Substitutions in a minibinder against a Knr4/Smi1-like protein

The starting design is a 76-residue helical minibinder that lays its second helix across a Knr4/Smi1-like domain-containing protein from Streptomycetaceae, with its first helix alongside. All structures and binding effects described here are computed, and none is measured.

Target: MAAALRGGLTSTVVHVNDLEACFGQPRGYSTVDAWEELEAAVGPLPSDYKEFVAAYGPGVVGGFLHVLHPASAGHGMFEIMERMAPLYQELVPGPIPHPVFPSEPGMVQWAITVEGDACFLVPRPGGGWRIGVWFRQWAQWEEYEDSVPDWLLRQAGGTLVIDGLPLHVRGGFVPVD

Starting design: SREEREELLERFRENVRENLRDVRDADDDLVRALVRVAIELFVDVMEFFGVDEEEIEEAVEEAEERFDEFLRRRRR

Predicted structure:
């Protein structure tokens, strides 16, 4: 039981009370499952990220960071990547150091901020994913080893403070349709 | 809300001004690539918050004209 709970899904179960303290009760969000198509192209995405998005749906963290959903019509993760990937690729390699989906391997965008920053899942060479952030104003790239829910919780809880991402000042999650 | 949508449009306009200041030493191709990414990310944000499509289009056209003028003025 405990060992099975530590493989991705256990992160979601262990984090439920922490997530609720910072972001409120999960809403349960069910839309067309576009992740199967995306994962066929990029490989498995992190289970704890997918469970977070399934629990909370698309929405805005701290009034600042919009978490995308793969199945949202018109504003879904898939649709944004189709639009943005050719543009990002003009900056690769360079200001953006890694290729973007549909390249293989390729990063997958999971969030946008109200300042036009972009957050990615960055494939690790041996499998798995880390977080990468494009900070638009400074044309800077930063990477973090956290899972998505841990990265968000550490900022909301104040143990990770990132210049230009004021999530430590305000918590909260406002769902979007 | 209406106030949130107006704030996003003003942020976009301010970001256009900042981008012009921030790219003065980059070559033209890099400037175009950075500007395209910035504009499209803001379009996604504005659409997410329900800014009217005509307002987005007008703001984007204004931004593109300012960047084109910036690039022309850099060359003699």

On the binder's second helix, Leu34, Val37 and Leu41 cover a hydrophobic target patch that includes Leu87, Leu91, Ile112 and Trp134. Farther along, Phe42, Phe48 and Phe49 add aromatic contacts, while Arg36 and Asp44 form salt bridges with target Glu90 and Arg83. The first helix offers polar side chains to target Glu115 and Arg136. All substitutions are in the binder.

What does N19F/V23Q do to the starting design? Computed binding is essentially unchanged, so the start remains the running best. Asn19, on the first helix, donates or accepts a hydrogen bond with target Arg136, whereas phenylalanine only grazes that residue. Loop position 23 has no lasting target contact in either form. The hydrogen bond seems dispensable in this setting.

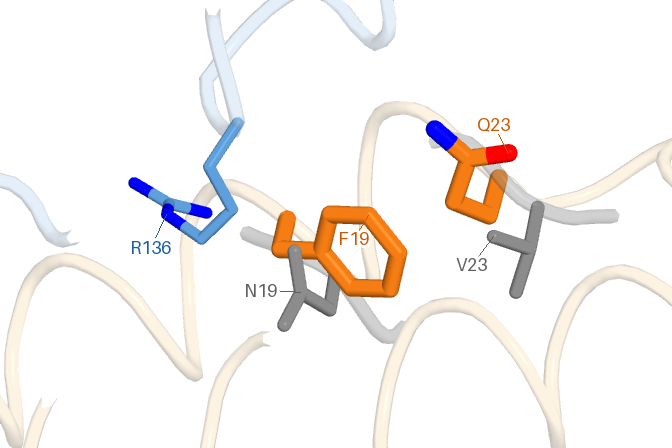
N19F/V23Q near target Arg136, with old side chains in gray, new ones in orange and target residues in blue. These views use one predicted model apiece and draw its polar contacts as dashes; the text follows the consensus of the predictions, so the two can differ.

How does R11T/D22N/A38Y compare with the start? It is predicted to bind far better and becomes the running best. Ala38, on the second helix, touches target Arg136, but tyrosine reaches far enough to pack against Trp138 and hydrogen-bond to the Glu115 backbone. Binder Asn19 and Val23 also gain contact with Trp138, and Asn19 bonds to the Arg136 backbone. Thr11 gives up arginine's salt bridge with target Glu115 while still touching it, and position 22 remains marginal. Tyrosine, with a ring and a hydroxyl to bridge two target loops, is the likeliest contributor, though it is not tested alone.

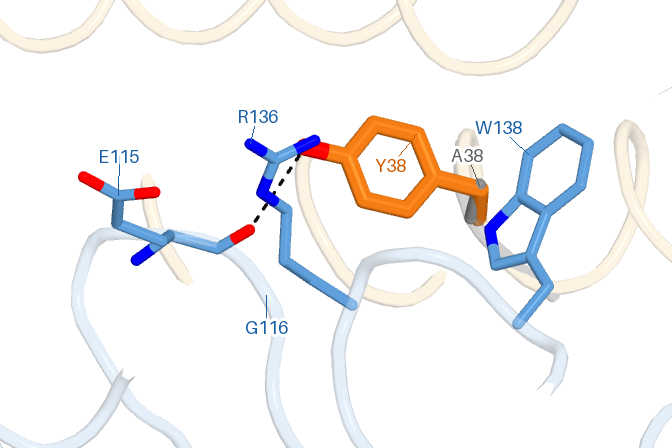
A38Y with target Glu115, Gly116, Arg136 and Trp138.

What follows from adding R36I/V37Y/E47Q? Computed binding drops sharply, and these substitutions are discarded. In the running best, Val37 nestles among target Leu87, Tyr88, Leu91 and Trp134, Arg36 pairs with Glu90, and Glu47 merely brushes His75. The variant has no reliable placement, so its contacts cannot be read. Tyrosine may be too large for the valine's site, and isoleucine cannot keep the salt bridge.

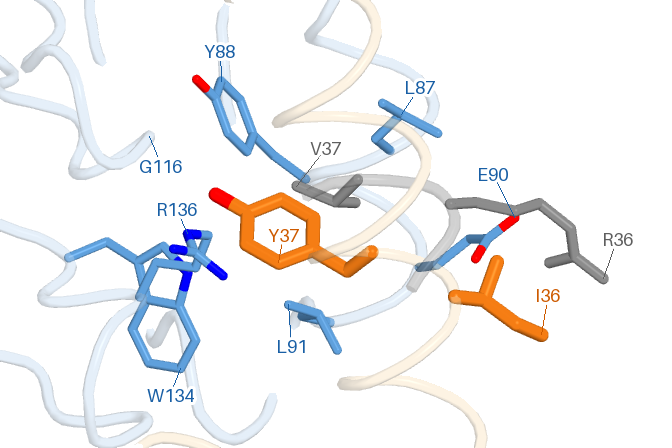
V37Y and R36I with target Leu87, Tyr88, Glu90, Leu91 and Trp134.

How does L34Q/F42S/R66A fare? The predicted effect is negative, and the running best stands. Leu34 contacts target Leu91, Pro95, Trp134 and Trp138, of which glutamine keeps only Leu91. Serine loses Phe42's packing against target Val114 and Glu115, while binder position 66, on the third helix, stays clear of the target. New hydrogen bonds to target Gln137 apparently do not repay the lost nonpolar surface.

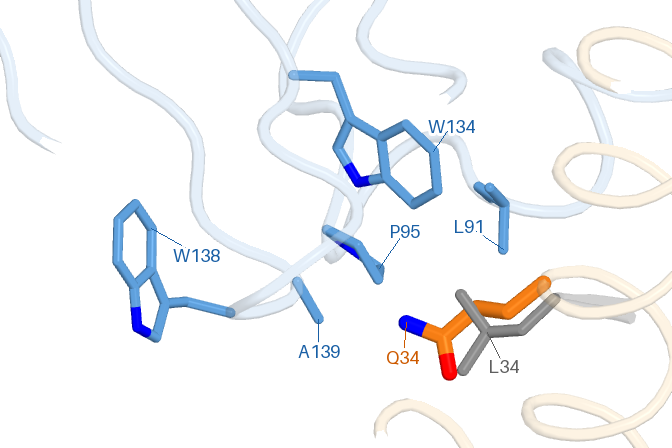
L34Q with target Leu91, Pro95, Trp134 and Trp138.

What is the effect of N15H/E18Q/F48S? It is predicted to destabilize the complex greatly and is set aside. Beforehand, Asn15 bonds to the target's Glu115 backbone, Glu18 pairs with Arg136, and Phe48 rests among His66, Leu68, His75, Ile80 and Ile112. The new pose is too uncertain to interpret. Serine could hardly fill the ring's space, but the lost charge and altered hydrogen bonding may matter too.

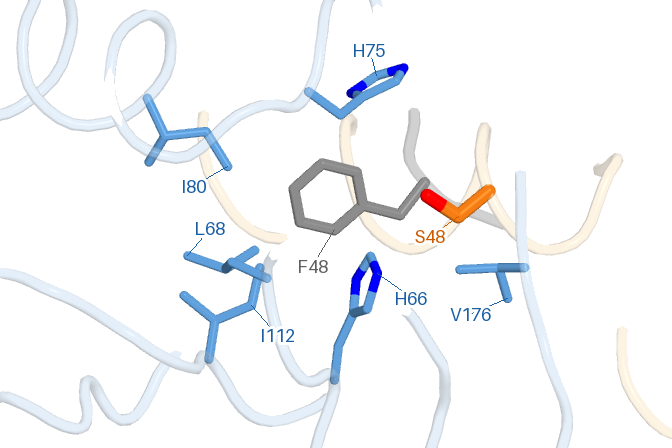
F48S with target His66, Leu68, His75, Ile80 and Ile112.

What happens with V23Q/L34A? This variant is predicted to bind much worse and is not kept. Gln23 adds a hydrogen bond to target Trp138, which valine only packs against. Ala34, however, no longer reaches target Pro95 or Trp134, and binder Tyr38 loses its backbone hydrogen bond. Shortening the leucine probably leaves the hydrophobic patch poorly covered.

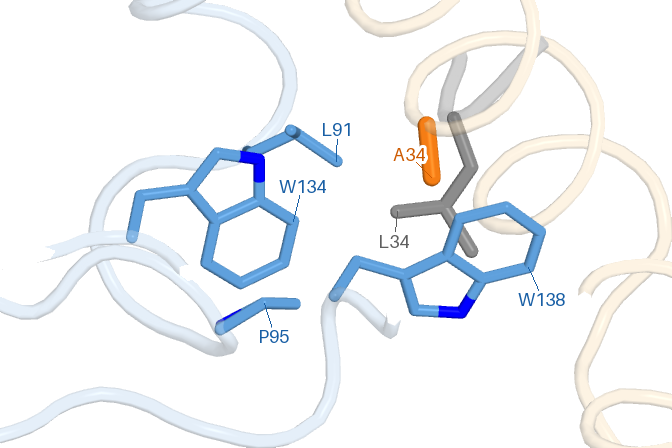
L34A with target Leu91, Pro95, Trp134 and Trp138.

And what about V23Q/D25S? It is predicted to improve binding and becomes the running best, on top of R11T/D22N/A38Y. Gln23 packs against target Trp138 as valine does, and neither Asp25 nor Ser25 holds a target contact. Binder Asn19 gains contact with target Gln137, while Ala33 loses Leu91 and Leu34 loses Trp134. These shifts do not clearly explain the gain. Since V23Q is tolerated here, L34A looks like the main liability in the previous variant.

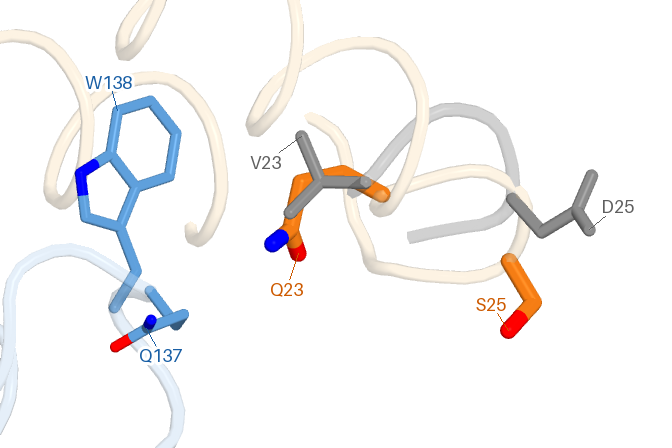
V23Q/D25S near target Gln137 and Trp138.

Where does R24E/L34A/F42N leave the design? Computed binding goes down steeply, so the running best is retained. Loop position 24 stays off the target. Ala34 touches target Trp134 in place of Leu91, Pro95 and Trp138, and Asn42 only skims the Val114 to Gly116 stretch that phenylalanine covers. Binder Asn15 and Tyr38 both lose their bonds to the Glu115 backbone, suggesting that nonpolar packing helps hold these polar groups in position.

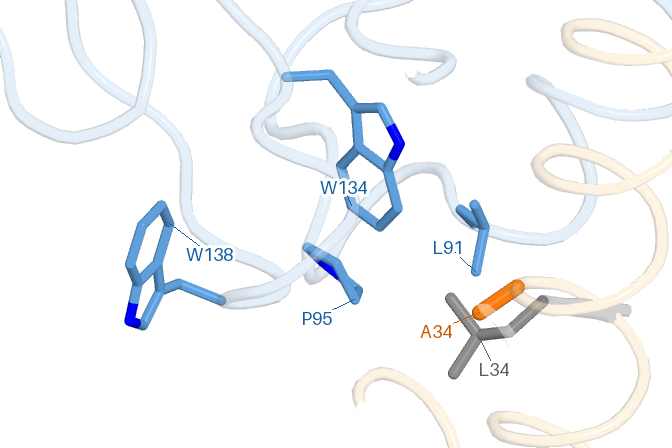
L34A with target Leu91, Pro95, Trp134 and Trp138.

What comes of E6R/R24E/F49E? The predicted effect is strongly negative, and the variant is dropped. Neither position 6 nor position 24 engages the target. Phe49, near the end of the second helix, packs against target Val60 and Val114, but glutamate turns to hydrogen-bond with His66. Binder Asn15 and Asn19 also lose their backbone bonds. A carboxylate seems a poor replacement for a ring over valines, although the two charge reversals could contribute.

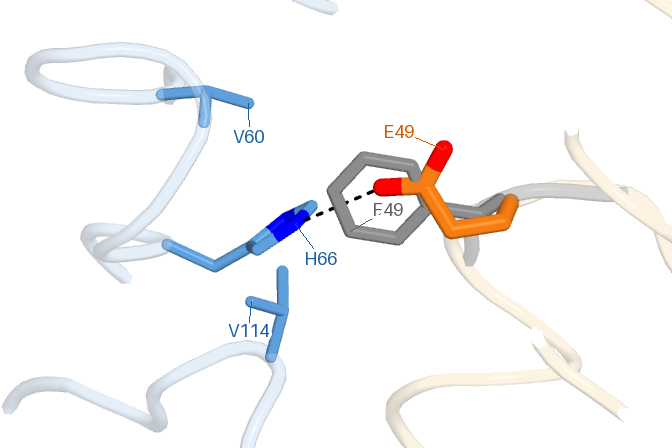
F49E with target Val60, His66 and Val114.

How does the complex respond to L34A/Y38A/F42N? The variant is predicted to impair binding severely and is not carried forward. Ala34 barely reaches target Leu91, and Asn42 makes only glancing contact around Glu115. Ala38 loses the tyrosine's backbone bond and its packing with target Gly116, Arg136 and Trp138. Removing this much bulk probably hollows out the interface, with each position's share unresolved.

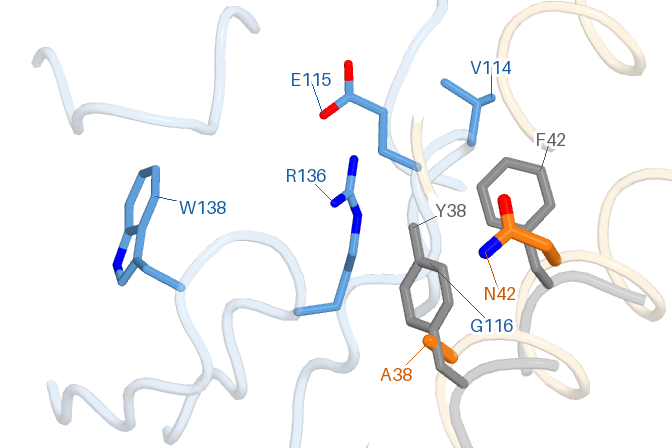
Y38A and F42N with target Val114, Glu115, Gly116, Arg136 and Trp138.

What does N15K/V37I/L41S do? It is predicted to bind far worse, leaving the running best in place. Lys15 replaces asparagine's hydrogen bonds to target Glu115 with a salt bridge. Ile37 exchanges target Leu91 and Trp134 for Gly116 and Arg136. Leu41 sits against target Ile112, Gly116, Ala118 and Trp134, but serine retains only Ile112. A small polar residue in this hydrophobic hollow is a plausible cause, and the new salt bridge does not rescue the variant.

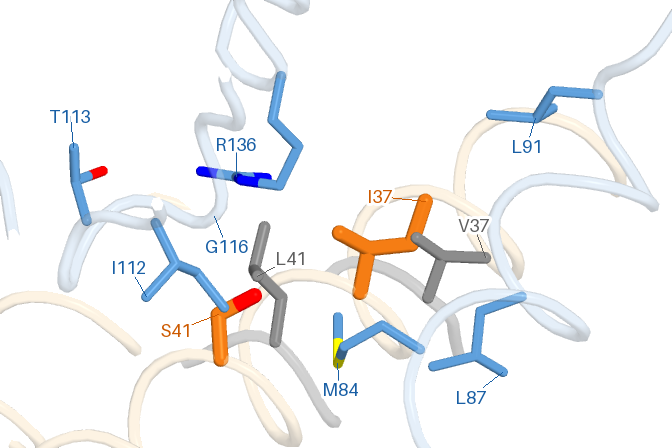
V37I and L41S with target Met84, Leu87, Leu91, Ile112, Gly116 and Arg136.

How does L20I/L41F/F42W perform? Computed binding falls a long way, and the substitutions are left behind. Leu20, on the first helix, normally leans on target Trp138, while Leu41 and Phe42 lie on either side of Gly116. No dependable pose emerges for the variant. Enlarging both neighbors may crowd a closely fitted surface.

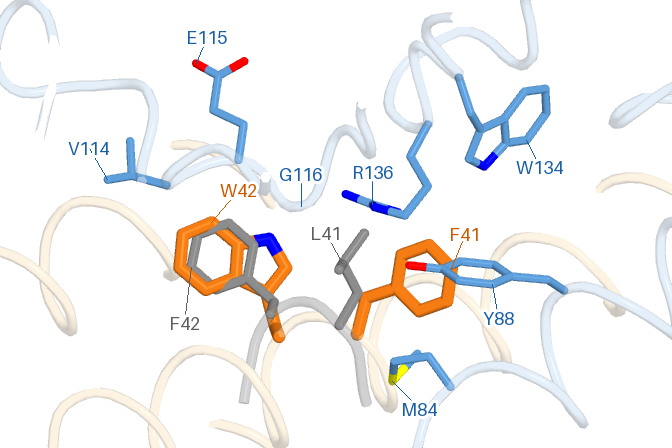
L41F and F42W with target Met84, Tyr88, Val114, Glu115, Gly116 and Trp134.

What is the outcome of L20A/V35Y/F42V? It is predicted to destabilize the complex substantially and is not adopted. Leu20 and Val35 both contact target Trp138 in the running best, and Phe42 covers the Glu115 loop. With the variant's placement uncertain, one can only infer that alanine and valine leave gaps or that tyrosine crowds the tryptophan.

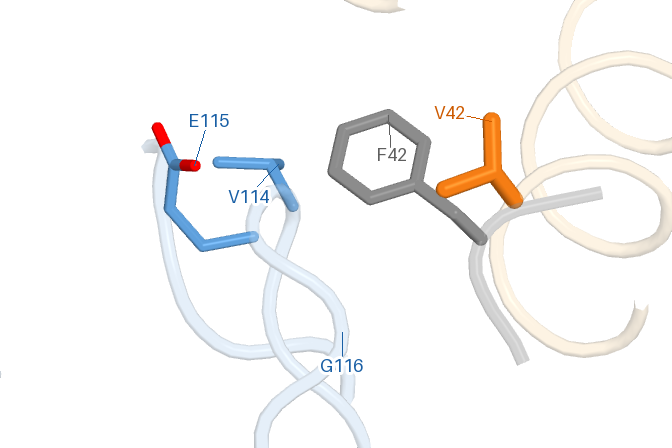
F42V with target Val114, Glu115 and Gly116.

What happens with L8F/L41M/F42M? The predicted effect is negative and large, so the running best holds. Leu8, on the first helix, and Phe42 both contact target Val114, while Leu41 fills the hollow by Ile112. The variant cannot be positioned with confidence. All the replacements are hydrophobic, which suggests that shape matters as well, perhaps because flexible methionine fits less snugly.

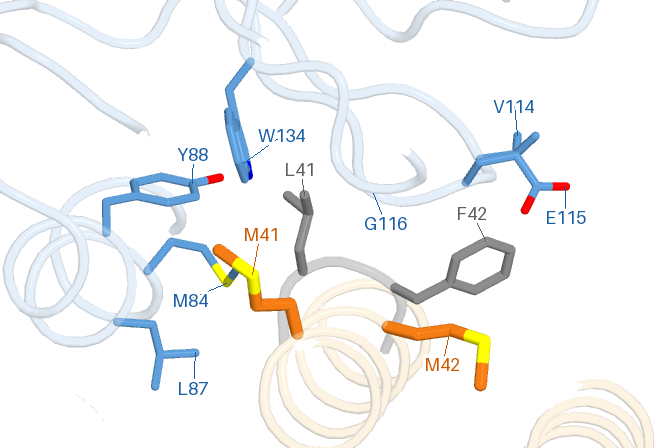
L41M and F42M with target Met84, Tyr88, Val114, Glu115, Gly116 and Trp134.

How does V31L/F42N compare? Computed binding goes down, and the pair is not kept. Position 31 has no regular target contact before or after. Asn42 hardly meets target Val114, Glu115 and Gly116, and binder Asn15 and Tyr38 again lose their backbone bonds. Since only position 42 faces the target, this is the clearest hint that the phenylalanine matters.

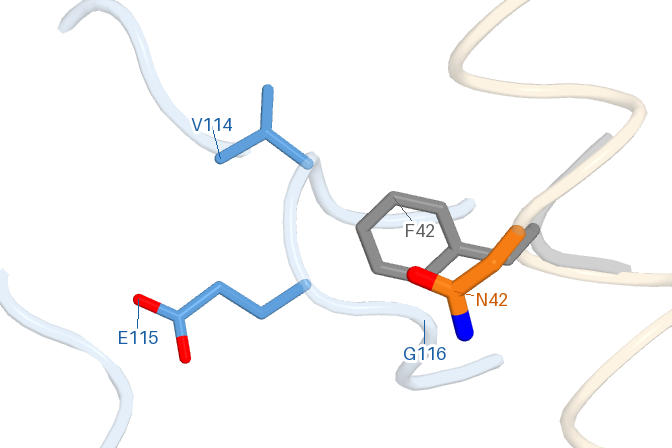
F42N with target Val114, Glu115 and Gly116.

What results from N19F/Y38N/D68E? It is predicted to impair binding, and the running best stays. Phe19 touches target Ala139 instead of bonding to the Arg136 backbone and packing with Gln137 and Trp138. Asn38 hydrogen-bonds to Arg136 but loses tyrosine's contacts with Glu115, Gly116 and Trp138. Binder position 68 remains outside the interface. N19F appears harmless in the starting design, so either Y38N dominates or Asn19 matters more once it engages Trp138.

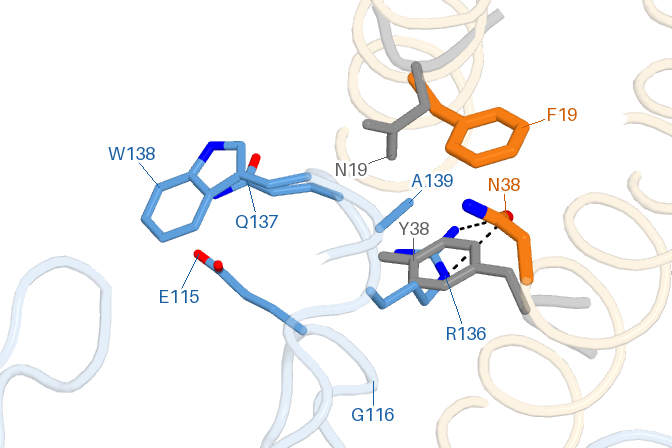
Y38N and N19F with target Glu115, Gly116, Arg136, Gln137, Trp138 and Ala139.

What is the effect of N19W/E40G/F49E? The variant is predicted to bind worse and is set aside. Trp19 keeps the bond to the target's Arg136 backbone but trades Trp138 for Ala139. Gly40 loses most of glutamate's packing against target Met84 and Leu87, and glycine may also loosen the helix. Glu49 loses target Val60 and only brushes His66 and Val114, again consistent with a preference for a nonpolar side chain.

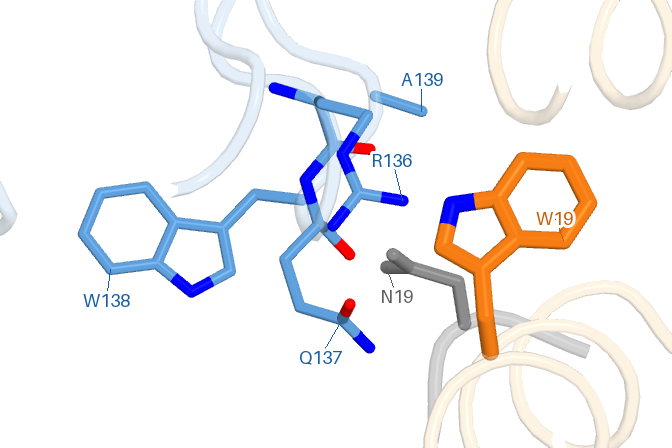
N19W with target Arg136, Gln137, Trp138 and Ala139.

The best design overall carries R11T/D22N/V23Q/D25S/A38Y. It has a confidently modelled interface and is predicted to bind far better than the start.

Final design: SREEREELLETFRENVRENLRNQRSADDDLVRALVRVYIELFVDVMEFFGVDEEEIEEAVEEAEERFDEFLRRRRR

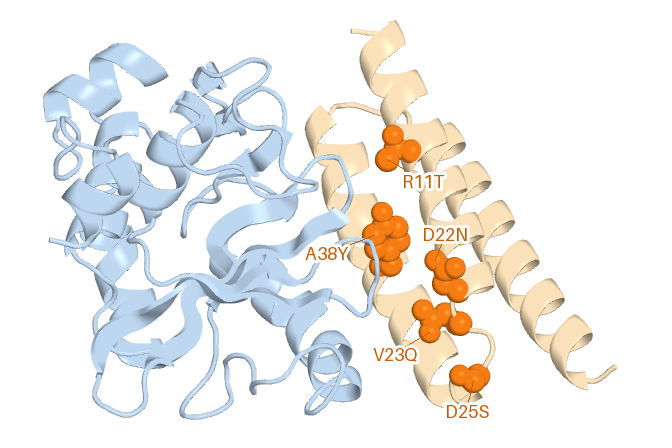
The whole final complex, with the target in pale blue, the binder in pale orange and side chains that differ from the start as orange spheres.

The predictions favor a closely fitted hydrophobic face on the binder's second helix: leucine at 34 against target Leu91, Pro95 and Trp138, compact valine at 37, leucine at 41 by Ile112, and phenylalanines at 42, 48 and 49 over the surface spanning His66, Val60 and Val114. They also favor tyrosine at 38, linking the target's Glu115 backbone to Trp138, with asparagines at 15 and 19 bonding to the Glu115 and Arg136 backbones. Binder Leu20, Gln23 and Val35 help surround Trp138, and Asp44 pairs with target Arg83. Because substitutions come in groups, these preferences remain inferences. The predictions argue against small or polar residues at 34, 38, 41, 42, 48 and 49, against bulky rings at 37 and 41, and against trading hydrophobic packing for an extra hydrogen bond or salt bridge.